Q: Which surface of the target, an HPr-rel-A system PqqD family protein, does this nanobody cover? Here are the sequences.

Target: MDDSERLPRRAVLARLAISESGFVFDPTTGHSFIVNETGLVVLRRLQAGSPMRDLIVTLQDDYDAAPAELERDVLEFVGSLRKLVDAQ

Starting nanobody: QVKLEESGGGLVQAGGSLRLSCAASGSTFSKYSMGWFRQAPGKEREFVADIDPTGDGTYYADSVKGRFTIYRDNYKNTVYLQMNSLKPEDTAVYYCNALNEEDWDNYWGQGTQVTVSS

This is the structural model for those sequences.
């Protein structure tokens, strides 16, 4: 399994400043980025320590997609997030 | 499945110290990253501290760095949170968490109350 698909460290998730509009700032790297409404839900749940199974249930309330498809989409989001929070 | 039991919470005056313990049973403890989260009334649950399966890597929220120390004893299947220089804003229910990073499977304890009086 690709290490880029692993959950970011909980401390890294916790440091992110997130606005209601989806603006996200990482004070460690100085990077900022925008997430859509789905990304905001995912990110807030990850900050609170939600397991994958609870996150998928939450997403199923709003999206007409199979659990495996939602899981794949979450893993892709997490992979993108890791690239943005990596301090290099 | 992993079962987690927290202990060591209580009432303490500001500037005081407490040590929380979280005993794990039911699975191989050494494969999990262990962590502590806390939730104050009316607030969302927030990350406090995390420790790698081997104990080599420790990570803290900025609000507790320098005051809290996480450590683990894999022989006793227990993770600890030493909390020093406690402040009223540390008042919360503290939850232990075990995370398998490979599949994001994780387990929560019932929580232990920490109350810091001014």
């Amino acid at each position: 399994m690709d290490d880029s698909e692993r959950l970011p460290r909980r401390a890294v998730l916790a440091r992110l400043a997130i606005s209601e509009s989806g603006f996200v700032f990482d004070p460690t790297t100085g990077h900022s980025f925008i997430v859509n409404e789905t990304g905001l839900v995912v990110l807030r749940r990850l900050q609170a320590g939600s397991p994958m199974r609870d996150l998928i249930v939450t997403l199923q309330d709003d999206y007409d997609a199979a659990p495996a498809e939602l899981e794949r989409d979450v893993l892709e989001f997490v992979g993108s997030l890791r690239k943005l929070v990596d301090a290099q | 499945q992993v079962k987690l039991e927290e202990s060591g919470g209580g009432l303490v005056q500001a500037g005081g110290s407490l040590r929380l313990s979280c005993a794990a049973s039911g699975s191989t403890f050494s494969k999990y990253s262990m962590g502590w989260f806390r939730q104050a009334p009316g607030k969302e649950r927030e990350f406090v501290a995390d420790i790698d399966p081997t104990g080599d890597g420790t990570y803290y929220a900025d609000s507790v760095k320098g005051r809290f120390t996480i450590y683990r004893d894999n022989y006793k299947n227990t993770v600890y949170l030493q909390m020093n220089s406690l402040k009223p804003e540390d008042t919360a229910v503290y939850y232990c968490n075990a995370l398998n990073e490979e599949d994001w499977d994780n387990y929560w304890g019932q929580g232990t109350q920490v109350t810091v009086s001014s």

A: It covers the target's arginine-rich N-terminal stretch, including R6, R9 and R10, the turn from A48 to P51, and a hydrophobic patch formed by L7, L46, M52, V74, L75 and V78. The nanobody uses CDR2, CDR3 and framework residues F37, R45, F47 and W108. Numbering is sequential along each chain, with no antibody scheme. All structures and binding effects here are computed, not measured.

Q: Each mutant carries swaps in the binder and is compared with the parent, the best design so far. What does W104Y+N106Q do in CDR3?

A: It ranks worse. Binder W104 lies across the hydrophobic patch. Tyrosine keeps target L7, L46 and V78 and adds L13 and a hydrogen bond to the P8 backbone, but loses M52, V74 and L75. Binder Q106 gives up asparagine's contact with target P51 and its hydrogen bond to the G49 backbone. Either loss could be responsible.

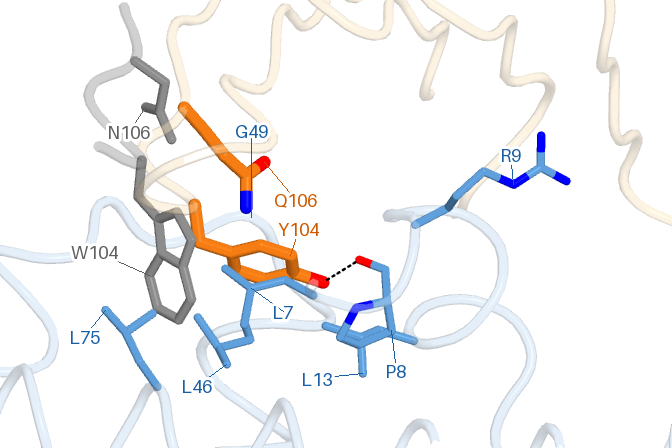
W104Y+N106Q near target L7, P8, L46 and G49, with old side chains in gray, new ones in orange and target residues in blue. The close-ups each come from a single predicted structure, whose polar contacts are dashed; the text counts only contacts that most of the models share.

Q: And Y59Q+W104L?

A: Predicted affinity is much lower, and the mutant has no reliable placement on the target. In the parent, CDR2's Y59 rests against target R9 and hydrogen-bonds to it. Glutamine lacks that flat ring, while leucine, though hydrophobic, offers the patch less surface than tryptophan.

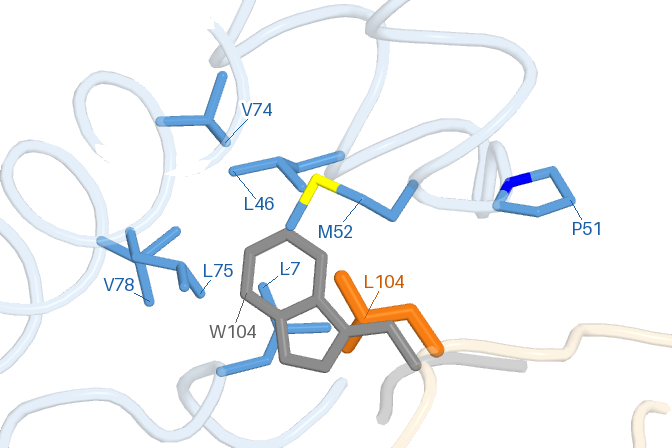
W104L beside target L7, L46, M52, V74, L75 and V78.

Q: What about D52Y+W104K?

A: This is expected to be a weaker binder, and its position is uncertain. Tyrosine removes the charge behind CDR2 residue D52's salt bridge with target R9. Lysine brings a charge to the hydrophobic patch, where burying it would probably be costly.

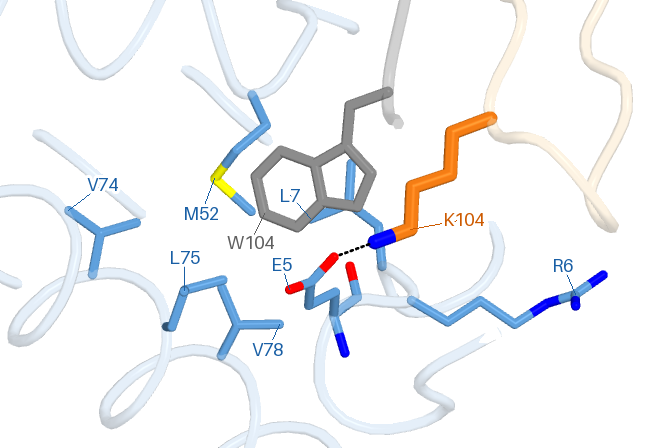
W104K with target R6, L7, M52 and L75.

Q: How does D52S+N106D fare?

A: It ranks far worse, with no dependable model of the complex. Serine cannot form the salt bridge to target R9. Aspartate resembles binder N106 in shape but lacks its amide hydrogen-bond donor, which may matter beside the backbone of target G49.

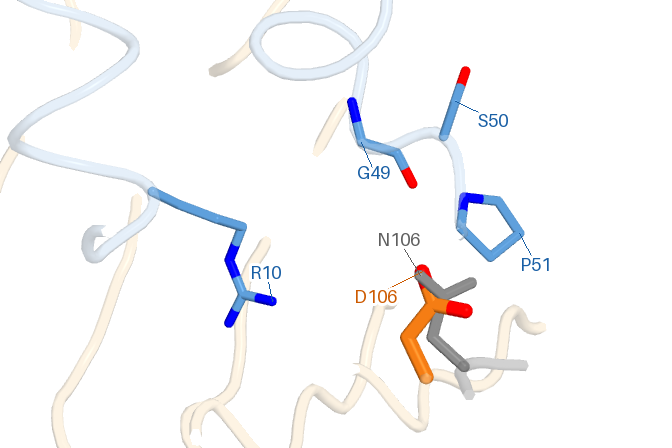
N106D near target R10, G49, S50 and P51.

Q: What happens with the CDR3 pair D105T+N106S?

A: Predicted affinity is about the same, so the parent stays. Threonine drops binder D105's salt bridge with target R53, and serine only grazes G49 and P51, without the old hydrogen bond. Binder W104 also loses target L75. Neither original polar contact appears essential.

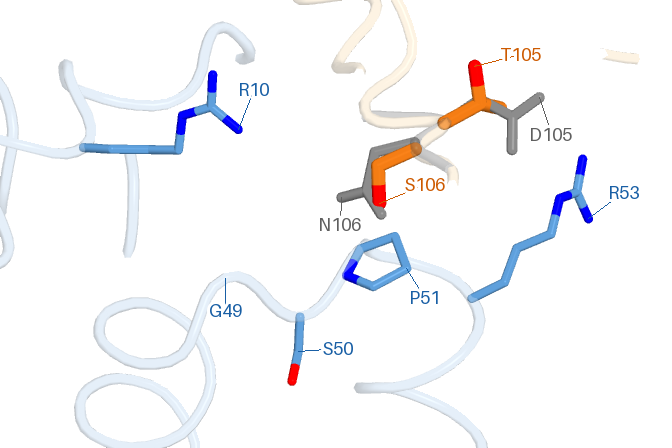
D105T+N106S alongside target G49, P51 and R53.

Q: Take D50Y+E101Q.

A: The modelled interface deteriorates sharply, leaving the binding arrangement unresolved. CDR3's E101 forms salt bridges with target R6 and R9, which neutral glutamine cannot keep. CDR2's D50 only brushes target R10, but tyrosine removes another negative charge near the arginines and adds bulk.

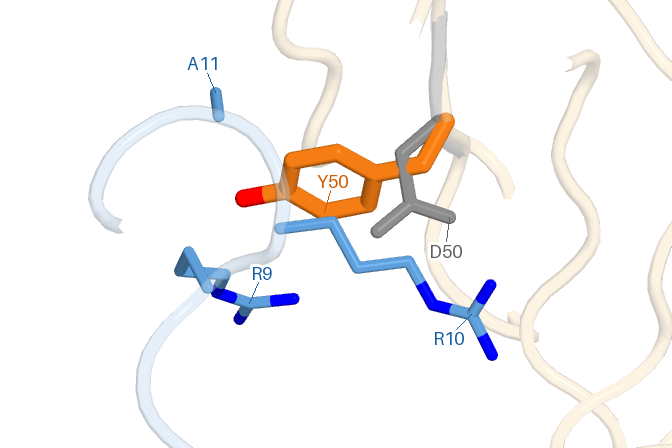
D50Y near target R9, R10 and A11, with the mutant laid onto the parent's pose.

Q: What is the result of D52Q+W104M?

A: A much weaker binder is expected, with no trustworthy pose. Glutamine cannot offer target R9 the aspartate's charge. Methionine suits hydrophobic surroundings, but its thin, flexible chain may cover the patch less well than tryptophan's broad rings.

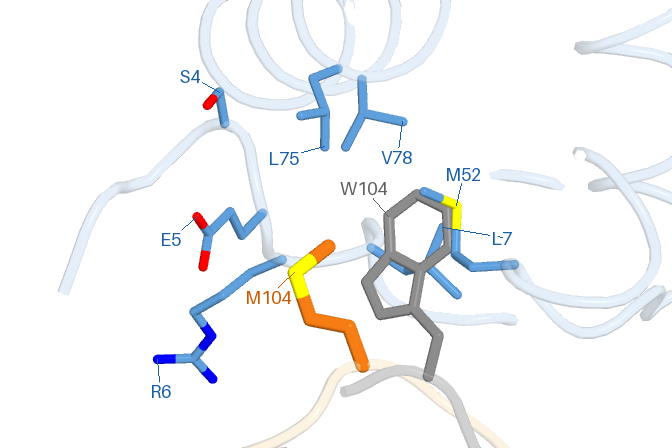
W104M among target L7, M52, L75 and V78.

Q: And D52K+L99I?

A: Predicted affinity is far lower, and the complex cannot be modelled with confidence. Lysine puts a positive charge where aspartate pairs with target R9, so repulsion is plausible. CDR3's L99 lies against target R10, and isoleucine branches closer to the backbone, which could also disturb the fit.

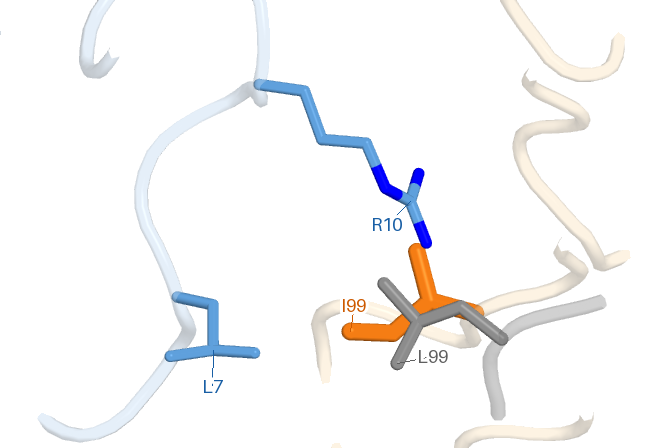
L99I next to target L7 and R10.

Q: How about W104V+N106E?

A: It ranks much worse and finds no convincing position on the target. Valine is probably too small to span the hydrophobic patch. Glutamate replaces the amide that hydrogen-bonds to target G49 with a longer, charged side chain.

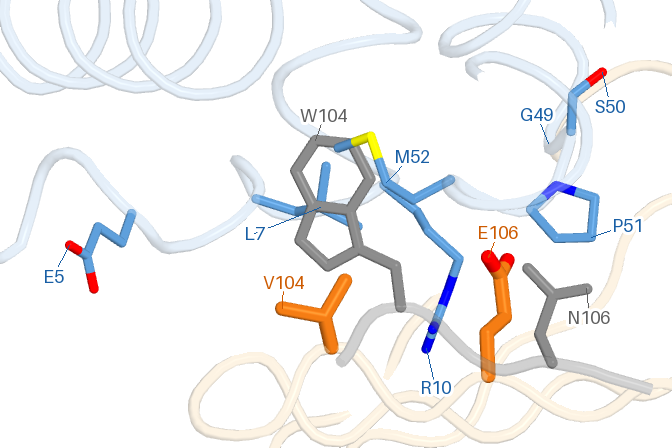
W104V+N106E with target L7, G49, P51 and M52.

Q: What does D50P+D103E give?

A: The modelled interface deteriorates, and the pose is in doubt. Binder D50 and CDR3's D103 make only glancing contact with target R10 and M52, respectively, so the contacts explain little. Proline removes a charge and might distort the strand at the base of CDR2.

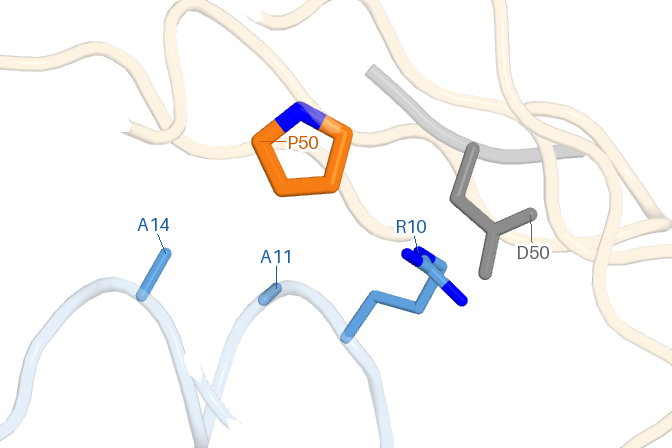
D50P facing target R10, A11 and A14.

Q: And E102P+N106A, both in CDR3?

A: Predicted affinity is higher, and this mutant becomes the parent. Binder E102 hardly reaches target M1, and proline makes no lasting contact, though it may stiffen the loop. Alanine loses the hydrogen bond to target G49 but still rests on P51, and its backbone bonds to R53. Binder W104 gains a backbone-to-backbone hydrogen bond with target M52. The loop may sit better, though neither swap can be credited alone.

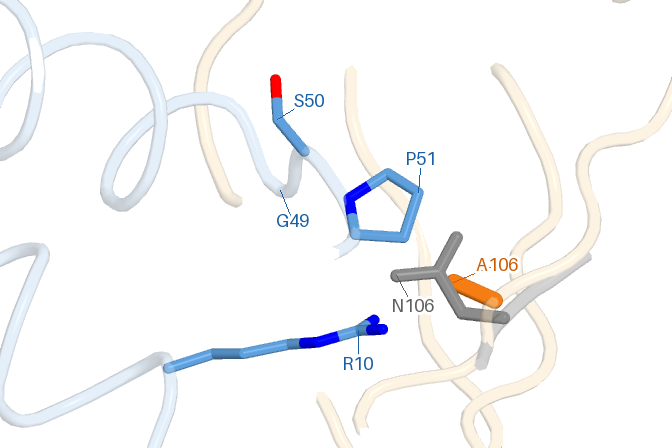
N106A beside target G49, S50 and P51.

Q: On that parent, what does Y59S+D105V do?

A: It is expected to be a far weaker binder, with no settled pose. Serine removes the ring lying against target R9 and A11, and valine cannot form the salt bridge to R53. That bridge is lost at no net cost in D105T+N106S, which casts suspicion on Y59S, although the parents differ.

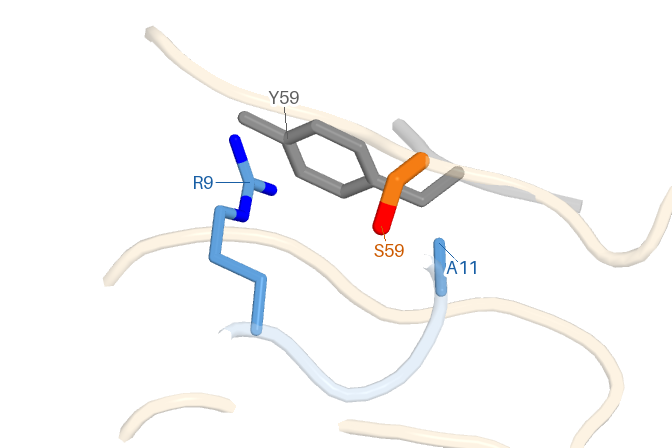
Y59S near target R9 and A11.

Q: What about D50N+L99N?

A: This ranks far worse, and its placement is unreliable. Both positions face target R10. One asparagine neutralizes a nearby negative charge, and the other may be too short to replace leucine's contact along the arginine.

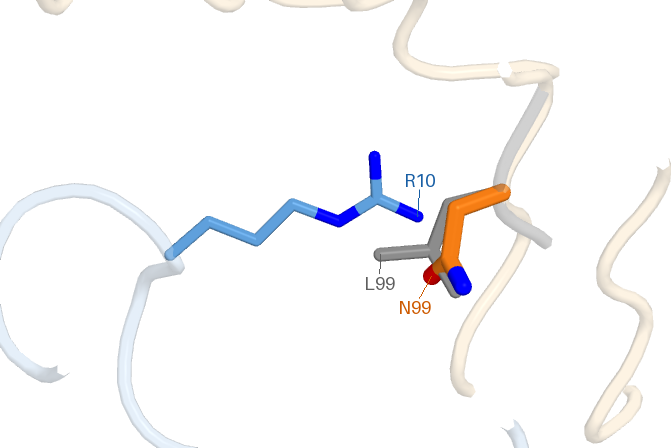
L99N beside target R10, with the mutant laid onto the parent's pose.

Q: How does L99Q+D103G compare?

A: The modelled interface improves, and both swaps carry forward. Glutamine keeps leucine's contact with target R10 and adds a hydrogen bond. Binder D103 has no steady contact, whereas glycine takes over from W104 the backbone hydrogen bond to target M52. Binder P102 now touches target R6 and bonds backbone to backbone with L7. Glycine's flexibility may allow this rearrangement, but the swaps' contributions cannot be separated.

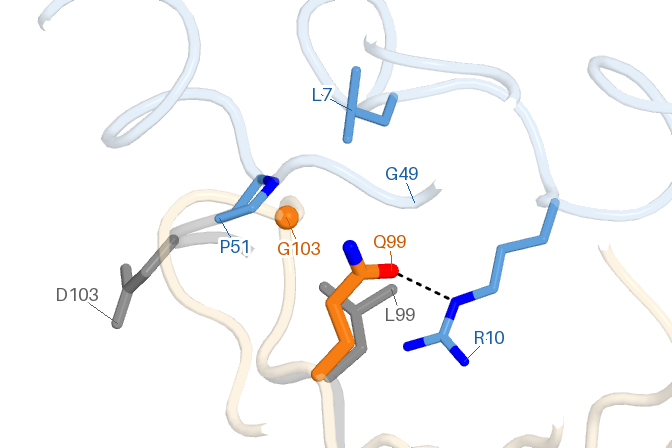
L99Q+D103G with target L7, R10, G49 and P51.

Q: What follows from W104Q+A106F?

A: Predicted affinity is much lower. In this parent, binder W104 has shifted to lie against target M52, R53, I56, E71 and L75. Glutamine keeps a backbone hydrogen bond to R53 but packs only against M1. Phenylalanine touches target G49 as well as P51, while binder P102 loses its backbone bond to L7. The lost hydrophobic contact is a likely cause.

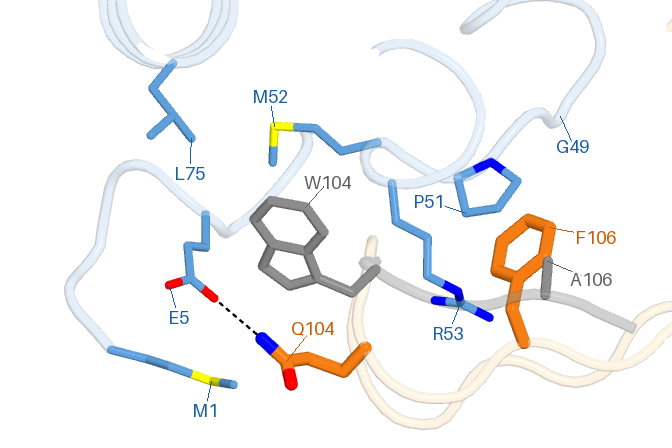
W104Q+A106F near target M1, G49, P51, M52, R53 and L75.

Q: And N97Q+E101D in CDR3?

A: A stronger binder is expected, making this the new parent. Binder N97 already hydrogen-bonds to target R10. The longer glutamine keeps that, bonds to R10 through its own backbone too, and reaches the backbone of G49. Aspartate preserves the salt bridge with target R6. CDR1's S33 gains hydrogen bonds to R10 as binder Q99 loses its own, and W104 regains the backbone bond to target M52. The richer network around R10 may explain the gain.

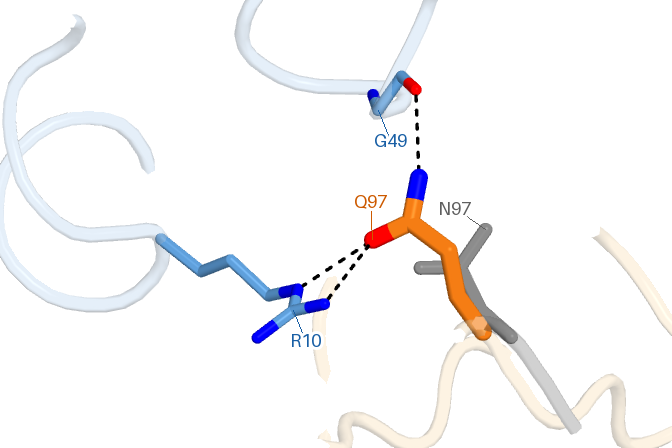
N97Q between target R10 and G49.

Q: What does D52Y+G103P do here?

A: The modelled interface deteriorates greatly. Tyrosine touches target R9 and hydrogen-bonds to it, but the salt bridge is gone. Proline loses glycine's light touch on target L7 and may constrain the loop. Binder D101 trades its salt bridge with target R6 for a bond to the L7 backbone, and P102 loses its own bond there. Binder D105 gains a salt bridge with target R53, apparently too little to compensate.

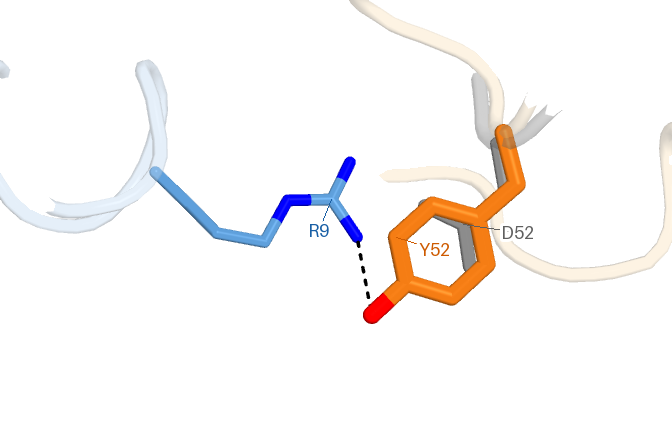
D52Y against target R9.

Q: How does S33G+D52E rank?

A: About level with the parent, which is retained. Glycine keeps the backbone hydrogen bond to target R10 and loses only serine's side-chain bond. Glutamate maintains the salt bridge with target R9, suggesting that charge matters more than length here. Binder W104 also exchanges contacts with target E5 and L7 for ones with R53.

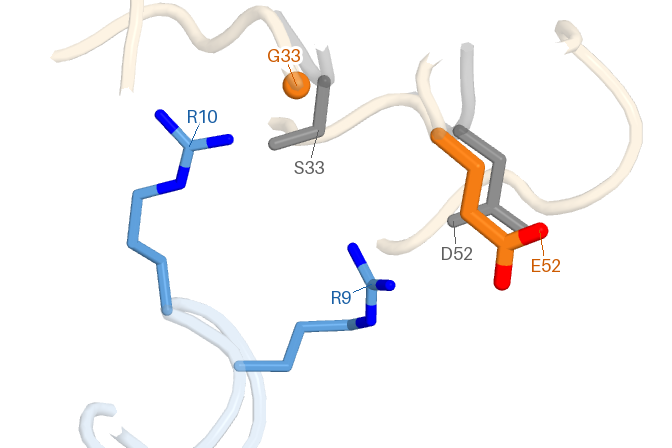
S33G+D52E beside target R9 and R10.

Q: What about Q97N+Q99L, which restores the starting residues there?

A: Predicted affinity is far lower. Asparagine still hydrogen-bonds to target R10, but its backbone bond to R10 and the link to G49 disappear. Leucine lies against R10 much as glutamine does. Binder S33 loses its bonds to R10, and P102 its bond to target L7. The glutamines matter as a pair in this setting, though their individual shares are unknown.

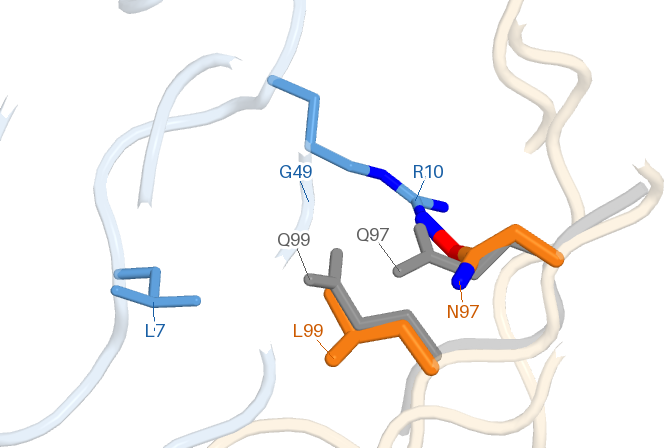
Q97N+Q99L near target L7, R10 and G49.

Q: Which design is best overall?

A: The one carrying N97Q+L99Q+E101D+E102P+D103G+N106A. It ranks far better than the start, and its interface is predicted with confidence.

Final nanobody: QVKLEESGGGLVQAGGSLRLSCAASGSTFSKYSMGWFRQAPGKEREFVADIDPTGDGTYYADSVKGRFTIYRDNYKNTVYLQMNSLKPEDTAVYYCQAQNDPGWDAYWGQGTQVTVSS

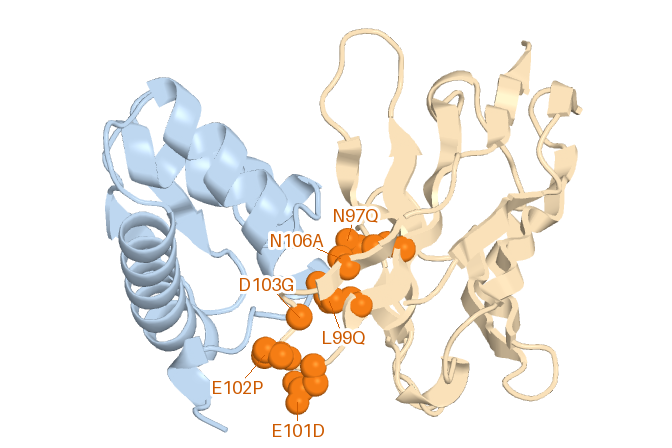
The whole final complex, with the target in pale blue, the binder in pale orange and side chains that differ from the start as orange spheres.

Q: What does this target want from a binder?

A: The predictions favor a broad hydrophobic side chain at binder position 104, where tryptophan covers target L7, L46, M52, V74, L75 and V78 in the final model. Every mutant replacing it ranks worse, though each carries a second swap.

They also favor acids facing the target's arginines: binder D101 for R6, aspartate or glutamate at 52 for R9, and D50, which forms a salt bridge with R10 in the final model. Binder Q97 and Q99 surround target R10, with Q97 also reaching the G49 backbone. Binder Y59 supplies an aromatic face for target R9 and A11, while framework F37, F47 and W108 cover the surface around target R10, A14 and G49.

Within CDR3, the favored combination includes P102, G103 and a small residue at 106, with backbone hydrogen bonds to target L7 and M52. Binder positions 33 and 105 appear more tolerant. The predictions argue against neutralizing or reversing the acids at 50, 52 and 101, removing the ring at 59, or putting a smaller or charged side chain at 104.